# Reshaping a helical minibinder against SmrB

The target is the ribosome rescue factor SmrB from Vibrio parahaemolyticus serotype O3:K6: MSKKDTEHDDDFALFKEAVQGVKKLRQDTIIQQPKKNTKQKEIKRSNREASDSEFYFSDEFVPRLNEEGPTRYARDDVSTYEVKRLRRGVYVPDVFLDMHGMTQQEAKRELGAMIAYCVKNEIHCACVQHGIGKHILKQKAPLWLAQHPDVMAFHQAPLEFGGDGALLVLLSIPEK

The starting binder has 64 residues in three helices: SDPILDLVLMLFARLHRRYRREGDWDKLFELEMINEKLMYDMRRIGDMDAYRQLEDVYERARAQ

Computed backbone of the complex, before any changes:
Amino acid sequence: MSKKDTEHDDDFALFKEAVQGVKKLRQDTIIQQPKKNTKQKEIKRSNREASDSEFYFSDEFVPRLNEEGPTRYARDDVSTYEVKRLRRGVYVPDVFLDMHGMTQQEAKRELGAMIAYCVKNEIHCACVQHGIGKHILKQKAPLWLAQHPDVMAFHQAPLEFGGDGALLVLLSIPEK
Amino acid sequence: SDPILDLVLMLFARLHRRYRREGDWDKLFELEMINEKLMYDMRRIGDMDAYRQLEDVYERARAQ
């Protein structure tokens, strides 16, 4: 209905304007960001290093994800509706991986093992706890997960599963 | 204390409730992305009071 769209546009436009006003008032506090190659590129070493987790995660040639806002991803063949279902808590995780205190190398290994375990045991949803704030695993885990062919989608976890410190991950099941 | 931020918080809650009621999932997702982007901006510059308020309204809306 045109009326519905008009009302939403007015309030939504005002919302966006107000958001810019909040940012403008704080403009004199400048935080310099490092430049980063965010374009996805080929992974060079994947086929020889499959012994530990059957998948090699790259730190240099990662998929482009949202740079700001809640962490979210859907594989090209997966509807964004599945991301919305993850956000809503429709999928309840059956496997939990806590990466607190892990090195990056340990985290990569455990993520690969977790995904392989889930696929083998037909577990559709897992929860990965990586930490809050500027924690390095919070930055890295989404970039690694988005490389894995069996990861269908993920979203920042609902509050009951860790919120900003965790991801709900939707995994491929061979027969659905 | 920040009337522009207060406006953001109020509009987020209003729009979130409306879009969810109407099943407008694309607008709902976009609304949440913008709020979370602002939340990240506030954390990045160290404005933890704004960060917490934005986080709180976001979590309350999602818990409904």

The starting site is a helical stretch near the target's N terminus. Binder helices 1 and 2 close around a hydrophobic stripe of target F12, L14, F15, A18, V19 and V22, with salt bridges to target D11 at one end and K23 and R26 at the other. All structures here, and all judgments of whether a swap helps, harms or preserves binding, are computed rather than measured.

## Design 1: D26R and E32R

Two acidic residues on binder helix 2, neither in steady contact with the target, become arginines. With these swaps, the binder likely ranks slightly above the starting design, and it becomes the running best.

The pose shifts, but neither arginine finds a lasting partner, so the contacts leave the gain unexplained.

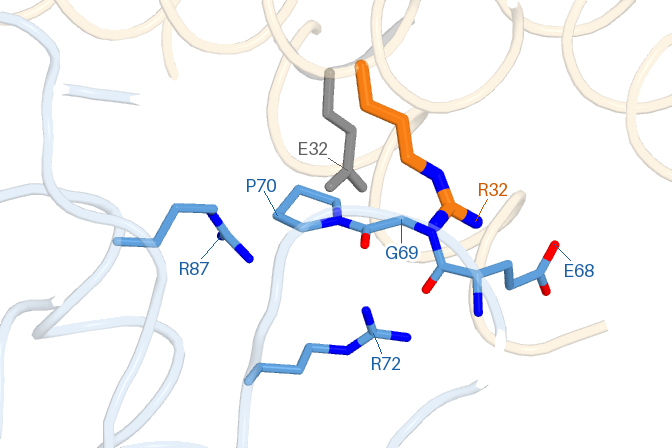
E32R near target E68, R72 and R87, with the old side chain gray, the new one orange and target residues blue. Each close-up shows one of several predicted models, with close polar atoms joined by dashes; only those that persist from model to model count as bonds in the text.

## Design 2: R14H, W25Y, L31F and M33F

Binder R14 forms a salt bridge with target D11, and L31 rests against target F12 and F15. Binder W25 and M33 have no steady partners. Against the running best, this set likely loses on binding and is dropped.

The model cannot place this binder reliably, so there are no new contacts to read. A lost charge pair or crowding at position 31 could contribute.

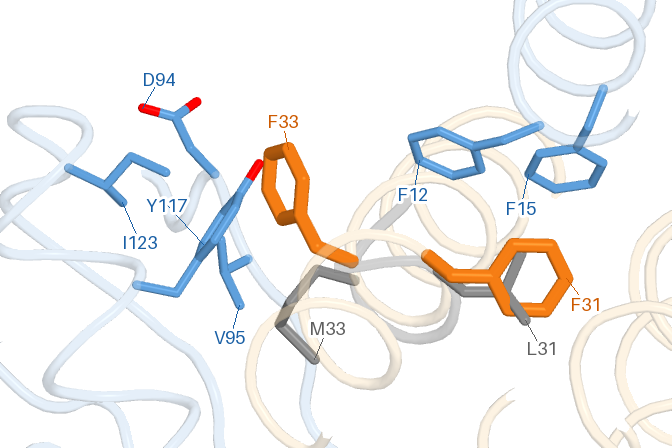
M33F and L31F near target F12, F15, V95 and Y117, with the old binder overlaid on the new pose.

## Design 3: R20V, W25F, N35T and E36L

Binder R20 sits on helix 1 and the other three on helix 2, all without steady target contacts. The predicted effect on target engagement is a large improvement, and all four swaps are carried forward.

The pose shifts, and L36 settles against target F96, while F25 grazes target E110 and T35 grazes target F15. V20 stays free. Binder K27, M33 and K37 pick up target F12, V95 and D94, respectively. Trading a carboxylate for leucine plausibly lets helix 2 lie against the hydrophobic target strand around F96, though no swap is tested alone.

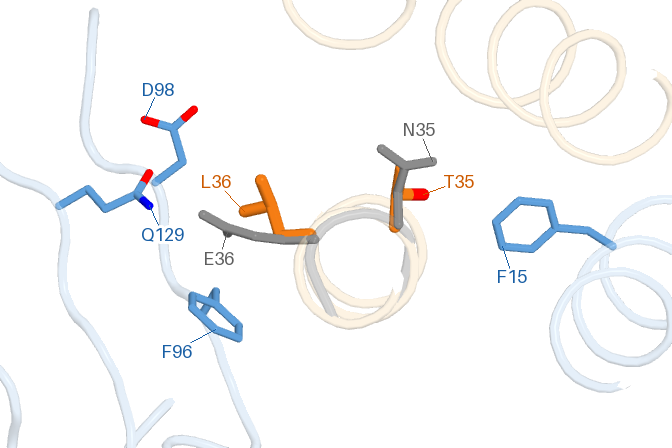
E36L and N35T with target F15, F96, D98 and Q129, the old binder overlaid on the new pose.

## Design 4: F29M, T35F, K37R and I45M

Along binder helix 2, F29 touches target L97 and M114, T35 brushes target F15, K37 pairs with target D94 beside F96, and I45 leans on target R26. This variant's predicted binding is on par with that of the running best, which stays.

M29 moves to target M102 and E110, F35 meets target F15 more fully, and M45 adds target Q27. R37 keeps the salt bridge but lies near target K23, K41 and K44, so repulsion may offset gains elsewhere.

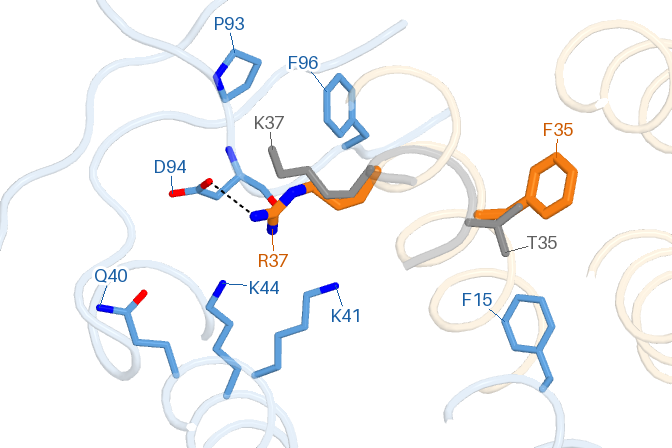
K37R and T35F with target F15, K41, K44, D94 and F96.

## Design 5: F12M, R14N, R18K and I45Q

On helix 1, binder R14 and R18 both pair with target D11, and binder F12 skims target F15. Binder I45 lies against target R26. With these swaps, the binder likely ranks below the running best, and they are discarded.

M12 contacts target F15 and Q45 stays on target R26, but N14 has no partner and K18 turns to target D9, close to the like charge of target K4. Losing both bridges to D11 is a reasonable explanation.

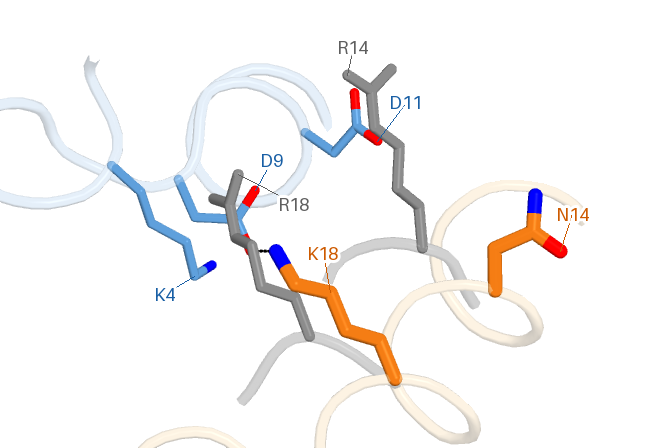
R18K and R14N with target K4, D9 and D11.

## Design 6: F25W

Binder F25, which only brushes target E110, returns to tryptophan. Against the running best, F25W likely ties on binding, so phenylalanine stays.

The indole makes an equally faint contact with target E106. This suggests that W25F was not the main source of the gain in design 3.

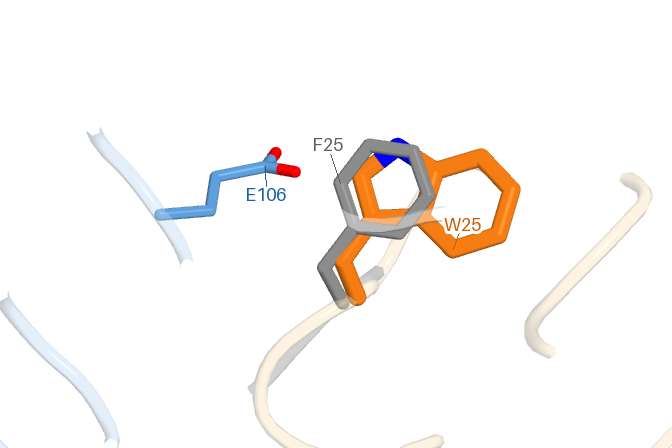
F25W near target E106, with the old binder overlaid on the new pose.

## Design 7: V8H and R62N

Binder V8, on helix 1, nestles among target F15, A18 and V19. R62, on helix 3, forms a salt bridge with target D98 and touches target H100. Predicted engagement falls sharply with this pair, and neither swap is kept.

H8 retains target F15 and V19 but loses A18, while N62 hardly reaches target D98. Either a polar ring in the hydrophobic stripe or the missing salt bridge could be responsible.

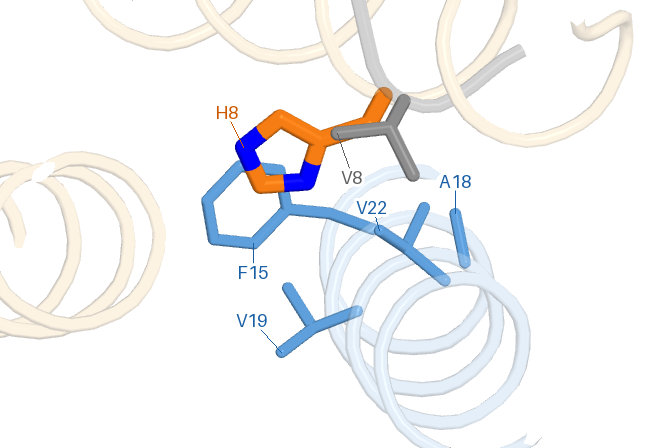
V8H with target F15, A18, V19 and V22.

## Design 8: V8Y, F29I, M42F and A50W

Binder V8 sits in the stripe, F29 on target L97 and M114, and M42 on target V22 and R26. A50, on helix 3, just reaches target R26. Binding for this variant is expected to match the running best, which is retained.

Y8 adds target V22, I29 moves to target M102 and E110, F42 keeps the methionine's partners, and W50 covers target V22, L25 and R26. However, binder I4, L5 and L7 each lose a contact with the stripe, so the larger rings may simply trade one patch of packing for another. Bulk alone seems tolerable at position 8.

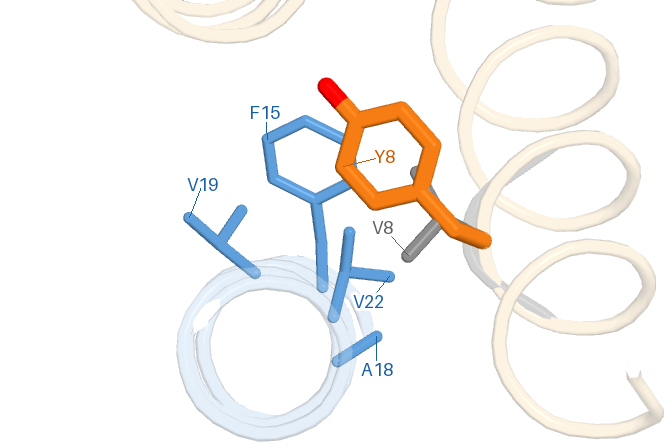
V8Y with target F15, A18, V19 and V22.

## Design 9: F12M, R14Y, R44D and D47E

Binder F12 grazes target F15, R14 pairs with target D11, R44 lies on target V92, and the loop residue D47 pairs with target R26. With these swaps, the binder likely ranks far below the running best, and the set is dropped.

E47 keeps its bridge and adds target I30, and M12 meets target F15. Y14 loses the charge pair, and D44 leaves target V92 for a backbone hydrogen bond with target Q33. The two lost arginines are the likeliest causes, though neither is isolated.

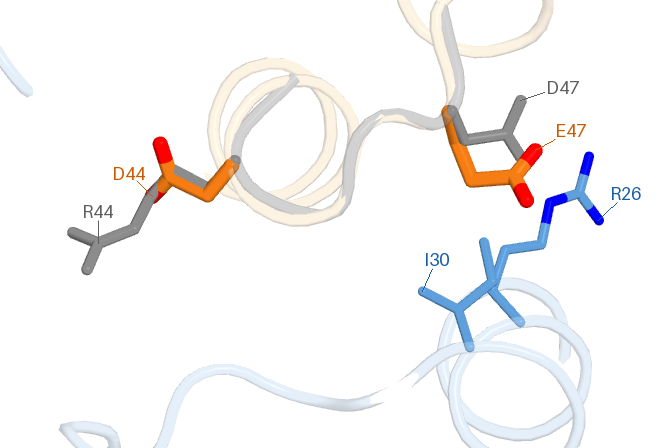
D47E and R44D with target R26 and I30, the old binder overlaid on the new pose.

## Design 10: F29M

Binder F29, early in helix 2, rests against target L97 and M114. Against the running best, F29M alone likely wins on binding, and it is carried forward.

M29 lies against target M102 instead. A flexible, unbranched side chain may fit this surface more easily than a rigid ring. The same swap was part of the tie in design 4, where its companions presumably cancelled the benefit.

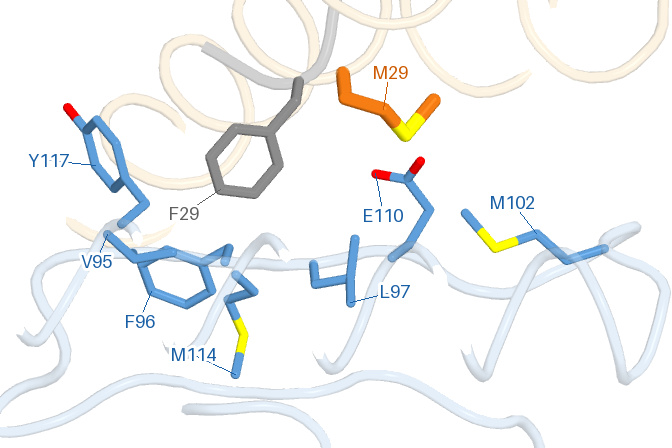
F29M with target L97, M102, E110 and M114.

## Design 11: K37Y

Binder K37, midway along helix 2, lies across target D94 and F96. The swap greatly reduces modelled engagement, so lysine stays.

Y37 keeps target D94 but leaves F96 for target residues 40 to 43, making hydrogen bonds there. Meanwhile binder R44, Y58 and R62 lose interactions with target V92, D98 and H100, respectively. The tyrosine seems to gain its partners at the expense of the wider grip around the strand.

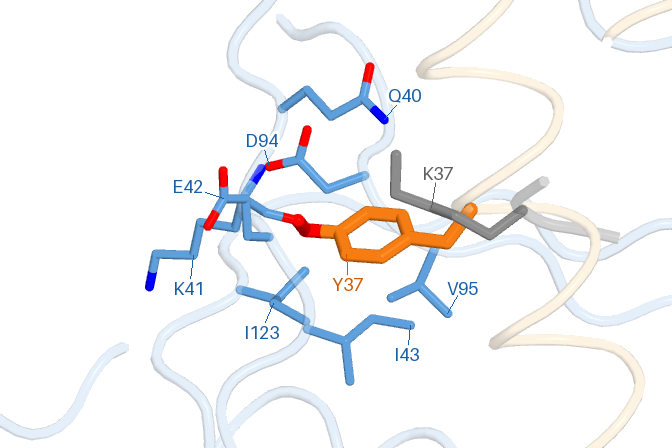
K37Y with target Q40, K41, E42, I43 and D94.

## Design 12: E22R and I45D

Binder E22, late in helix 1, lightly touches target H8, and I45 rests on target R26 and T29. This variant's computed binding is weaker than that of the running best, and it is set aside.

R22 gains a hydrogen bond to target H8, but D45 moves to target Q27 without pairing with target R26. Binder L5 and M42 also let go of target V22, suggesting that this end of the interface loosens.

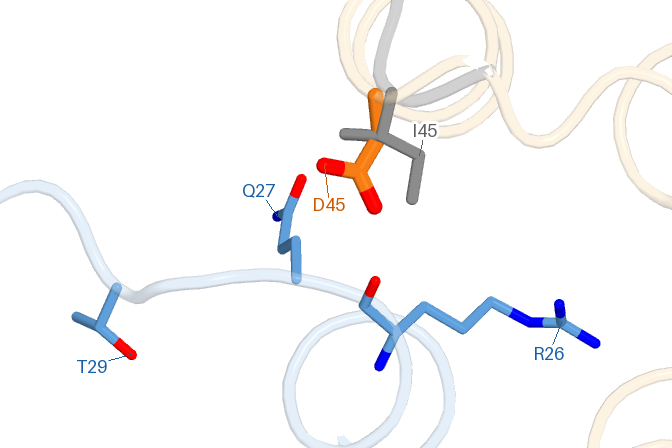
I45D with target R26, Q27 and T29.

## Design 13: L11F, E22S, M29F and L38F

Binder L11 touches target L14 and F15, and L38 touches target V19, V22 and K23. E22 skims target H8, and M29 meets target M102. With these swaps, the binder likely ranks far below the running best, and none is kept.

F11, S22 and F38 keep the old partners and F29 adds target L97, but binder L5, L7 and I34 lose contacts with the stripe. The rings at 11 and 38 may hold their neighbours off the target, and M29F undoes a favorable swap.

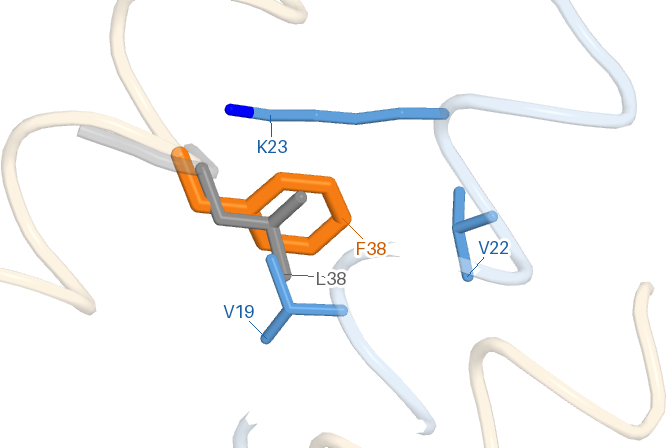
L38F with target V19, V22 and K23.

## Design 14: T35I and Y40L

On helix 2, T35 only brushes target F15, while Y40 lies against target F96 and F161 and hydrogen bonds to target Q129. Against the running best, this pair likely loses heavily on binding and is dropped.

The pose shifts. I35 meets target F15, but L40 ends up by target D94 and I123, and binder L36 leaves target F96. Leucine offers neither tyrosine's ring nor its hydroxyl, which may unseat this face of the helix.

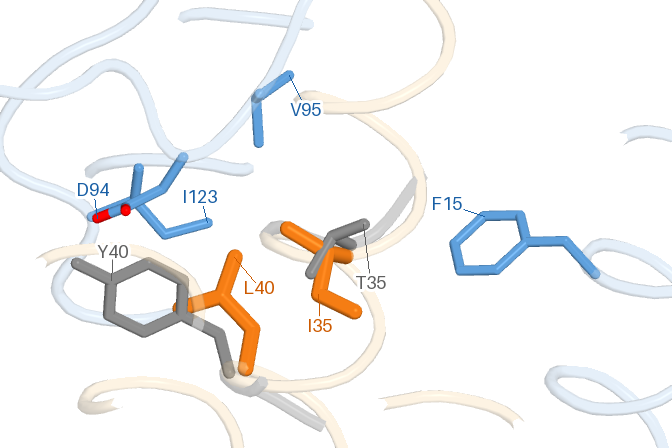
Y40L and T35I with target F15, D94, V95 and I123, the old binder overlaid on the new pose.

## Design 15: D6E

Binder D6, on helix 1, has no lasting target contact. Predicted engagement after the swap is comparable to the running best, so aspartate stays.

E6 also finds no partner. An extra methylene with the same charge probably matters little away from the interface.

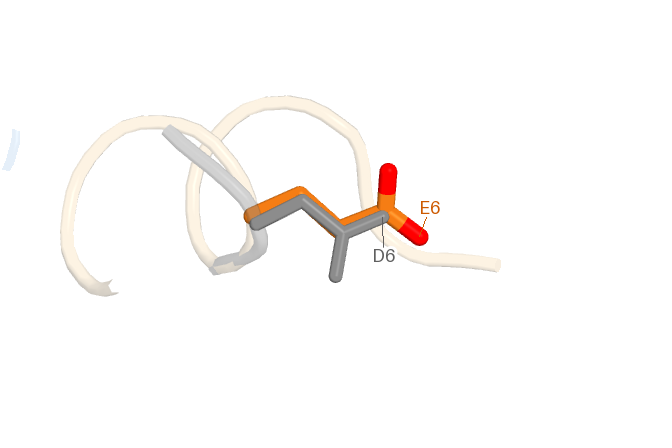
D6E, with no target residue close enough to draw.

## Design 16: K27F and Y40R

Binder K27 leans on target F12, and Y40 engages target F96, F161 and Q129. This variant is predicted to bind far more weakly than the running best and is discarded.

F27 keeps target F12, but R40 only grazes target I43. The pose shifts, and binder L36 and K37 both lose target F96. Two different replacements of Y40 now accompany a similar disruption, which points to the tyrosine, although each came with another swap.

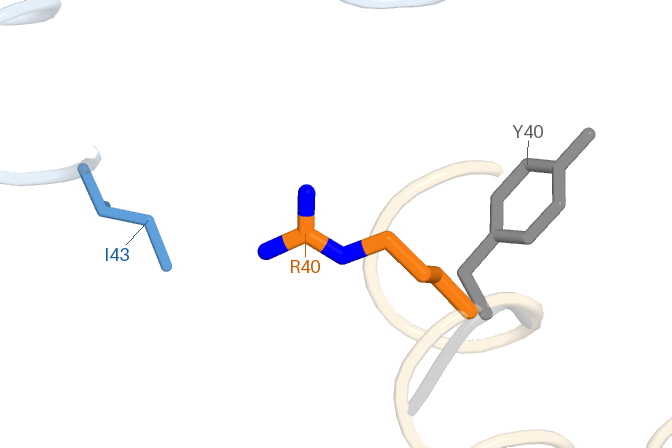
Y40R near target I43, with the old binder overlaid on the new pose.

## Design 17: F25W and T35H

In the running best, F25 rests on target E110 and T35 skims target F15. With these two swaps, the binder likely ranks far lower, and both are dropped.

In the shifted pose, W25 meets target L159, H35 has no steady partner, and binder L36 loses target F96. Since F25W alone was neutral in design 6, suspicion falls on histidine, with the caveat that the earlier test preceded F29M.

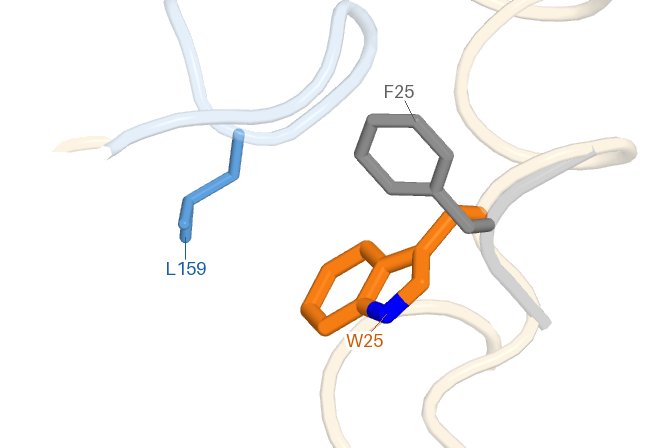
F25W near target L159, with the old binder overlaid on the new pose.

## Design 18: E22R, F25W, M29F and L36Q

Binder E22 grazes target H8, while F25, M29 and L36 contact target E110, M102 and F96, respectively. Against the running best, this set likely loses by a wide margin and is not kept.

R22 is unpartnered, W25 moves to target S53 and A113, and F29 to target M114 and Y117. Q36 keeps target F96, adds target D98 and hydrogen bonds to target Q129, yet binder R44 loses target V92 and Y58 its hydrogen bond to target D98. Burying a polar amide may add to the cost of giving up M29.

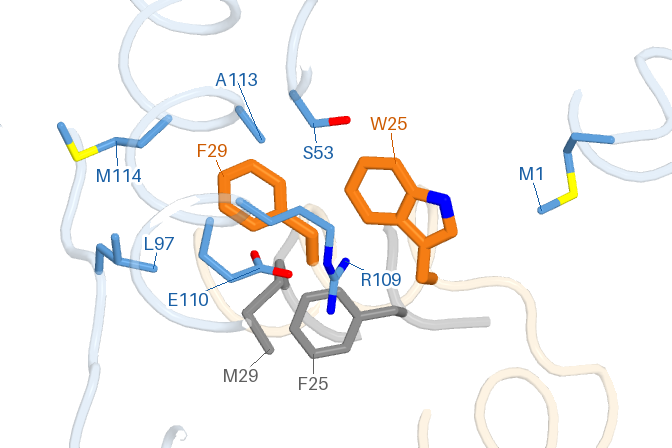
F25W and M29F with target S53, L97, E110, A113 and M114.

## Design 19: I45Q

Binder I45, at the end of helix 2, touches target R26 and T29. Computed engagement is about unchanged by the swap, so isoleucine stays.

Q45 still lies along target R26 and adds hydrogen bonds to it, while binder D2 and M42 lose their hold on that arginine. The exchange appears roughly even.

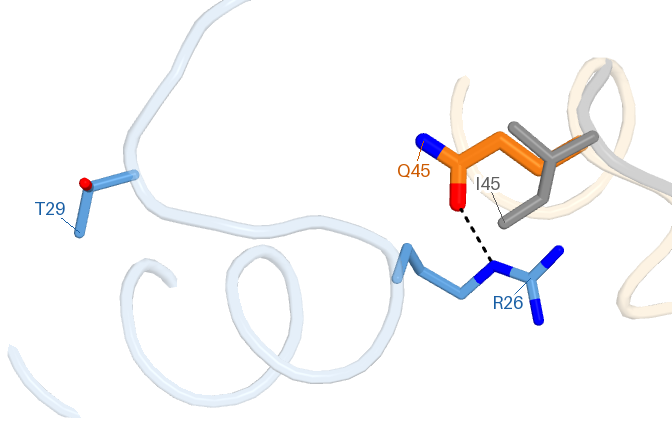
I45Q with target R26 and T29.

## The resulting binder

The best overall is design 10, which carries R20V, W25F, D26R, F29M, E32R, N35T and E36L. It is predicted to bind far better than the start, with moderate confidence in the modelled interface.

Its sequence is: SDPILDLVLMLFARLHRRYVREGDFRKLMELRMITLKLMYDMRRIGDMDAYRQLEDVYERARAQ

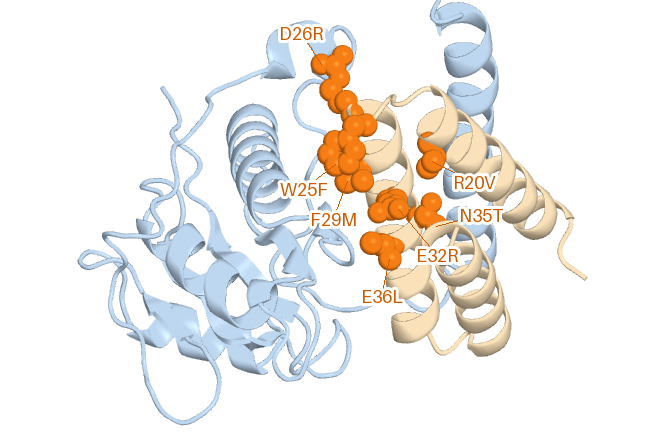
The whole final complex, with the target pale blue, the binder pale orange and side chains that differ from the start as orange spheres.

## What SmrB wants from a binder

The predictions favor a binder that holds two surfaces at once. Against the target's N-terminal helix, that means aliphatic side chains at binder positions 4, 5, 7, 8, 11, 15, 31, 34 and 38, flanked by arginine near target D11 and acidic residues near target R26. Binder position 45 accepts isoleucine or glutamine.

Around target F96, they favor leucine at binder position 36, lysine at 37 and tyrosine at 40, with a flexible methionine at 29 against target M102. Binder R44 extends this surface to target V92, E160 and F161, while Y58 and R62 supply polar partners for target D98 and H100. Of these preferences, only M29 and K37 rest on single swaps.

The predictions argue directly against tyrosine at 37 and phenylalanine at 29. On the less certain evidence of combined swaps, they also discourage replacing Y40 or L36, removing the interface arginines, and placing histidine at 8 or 35, aspartate at 45, or phenylalanine at 11 and 38. A side chain that gains contacts of its own is worth little if its neighbours lose their hold on either surface.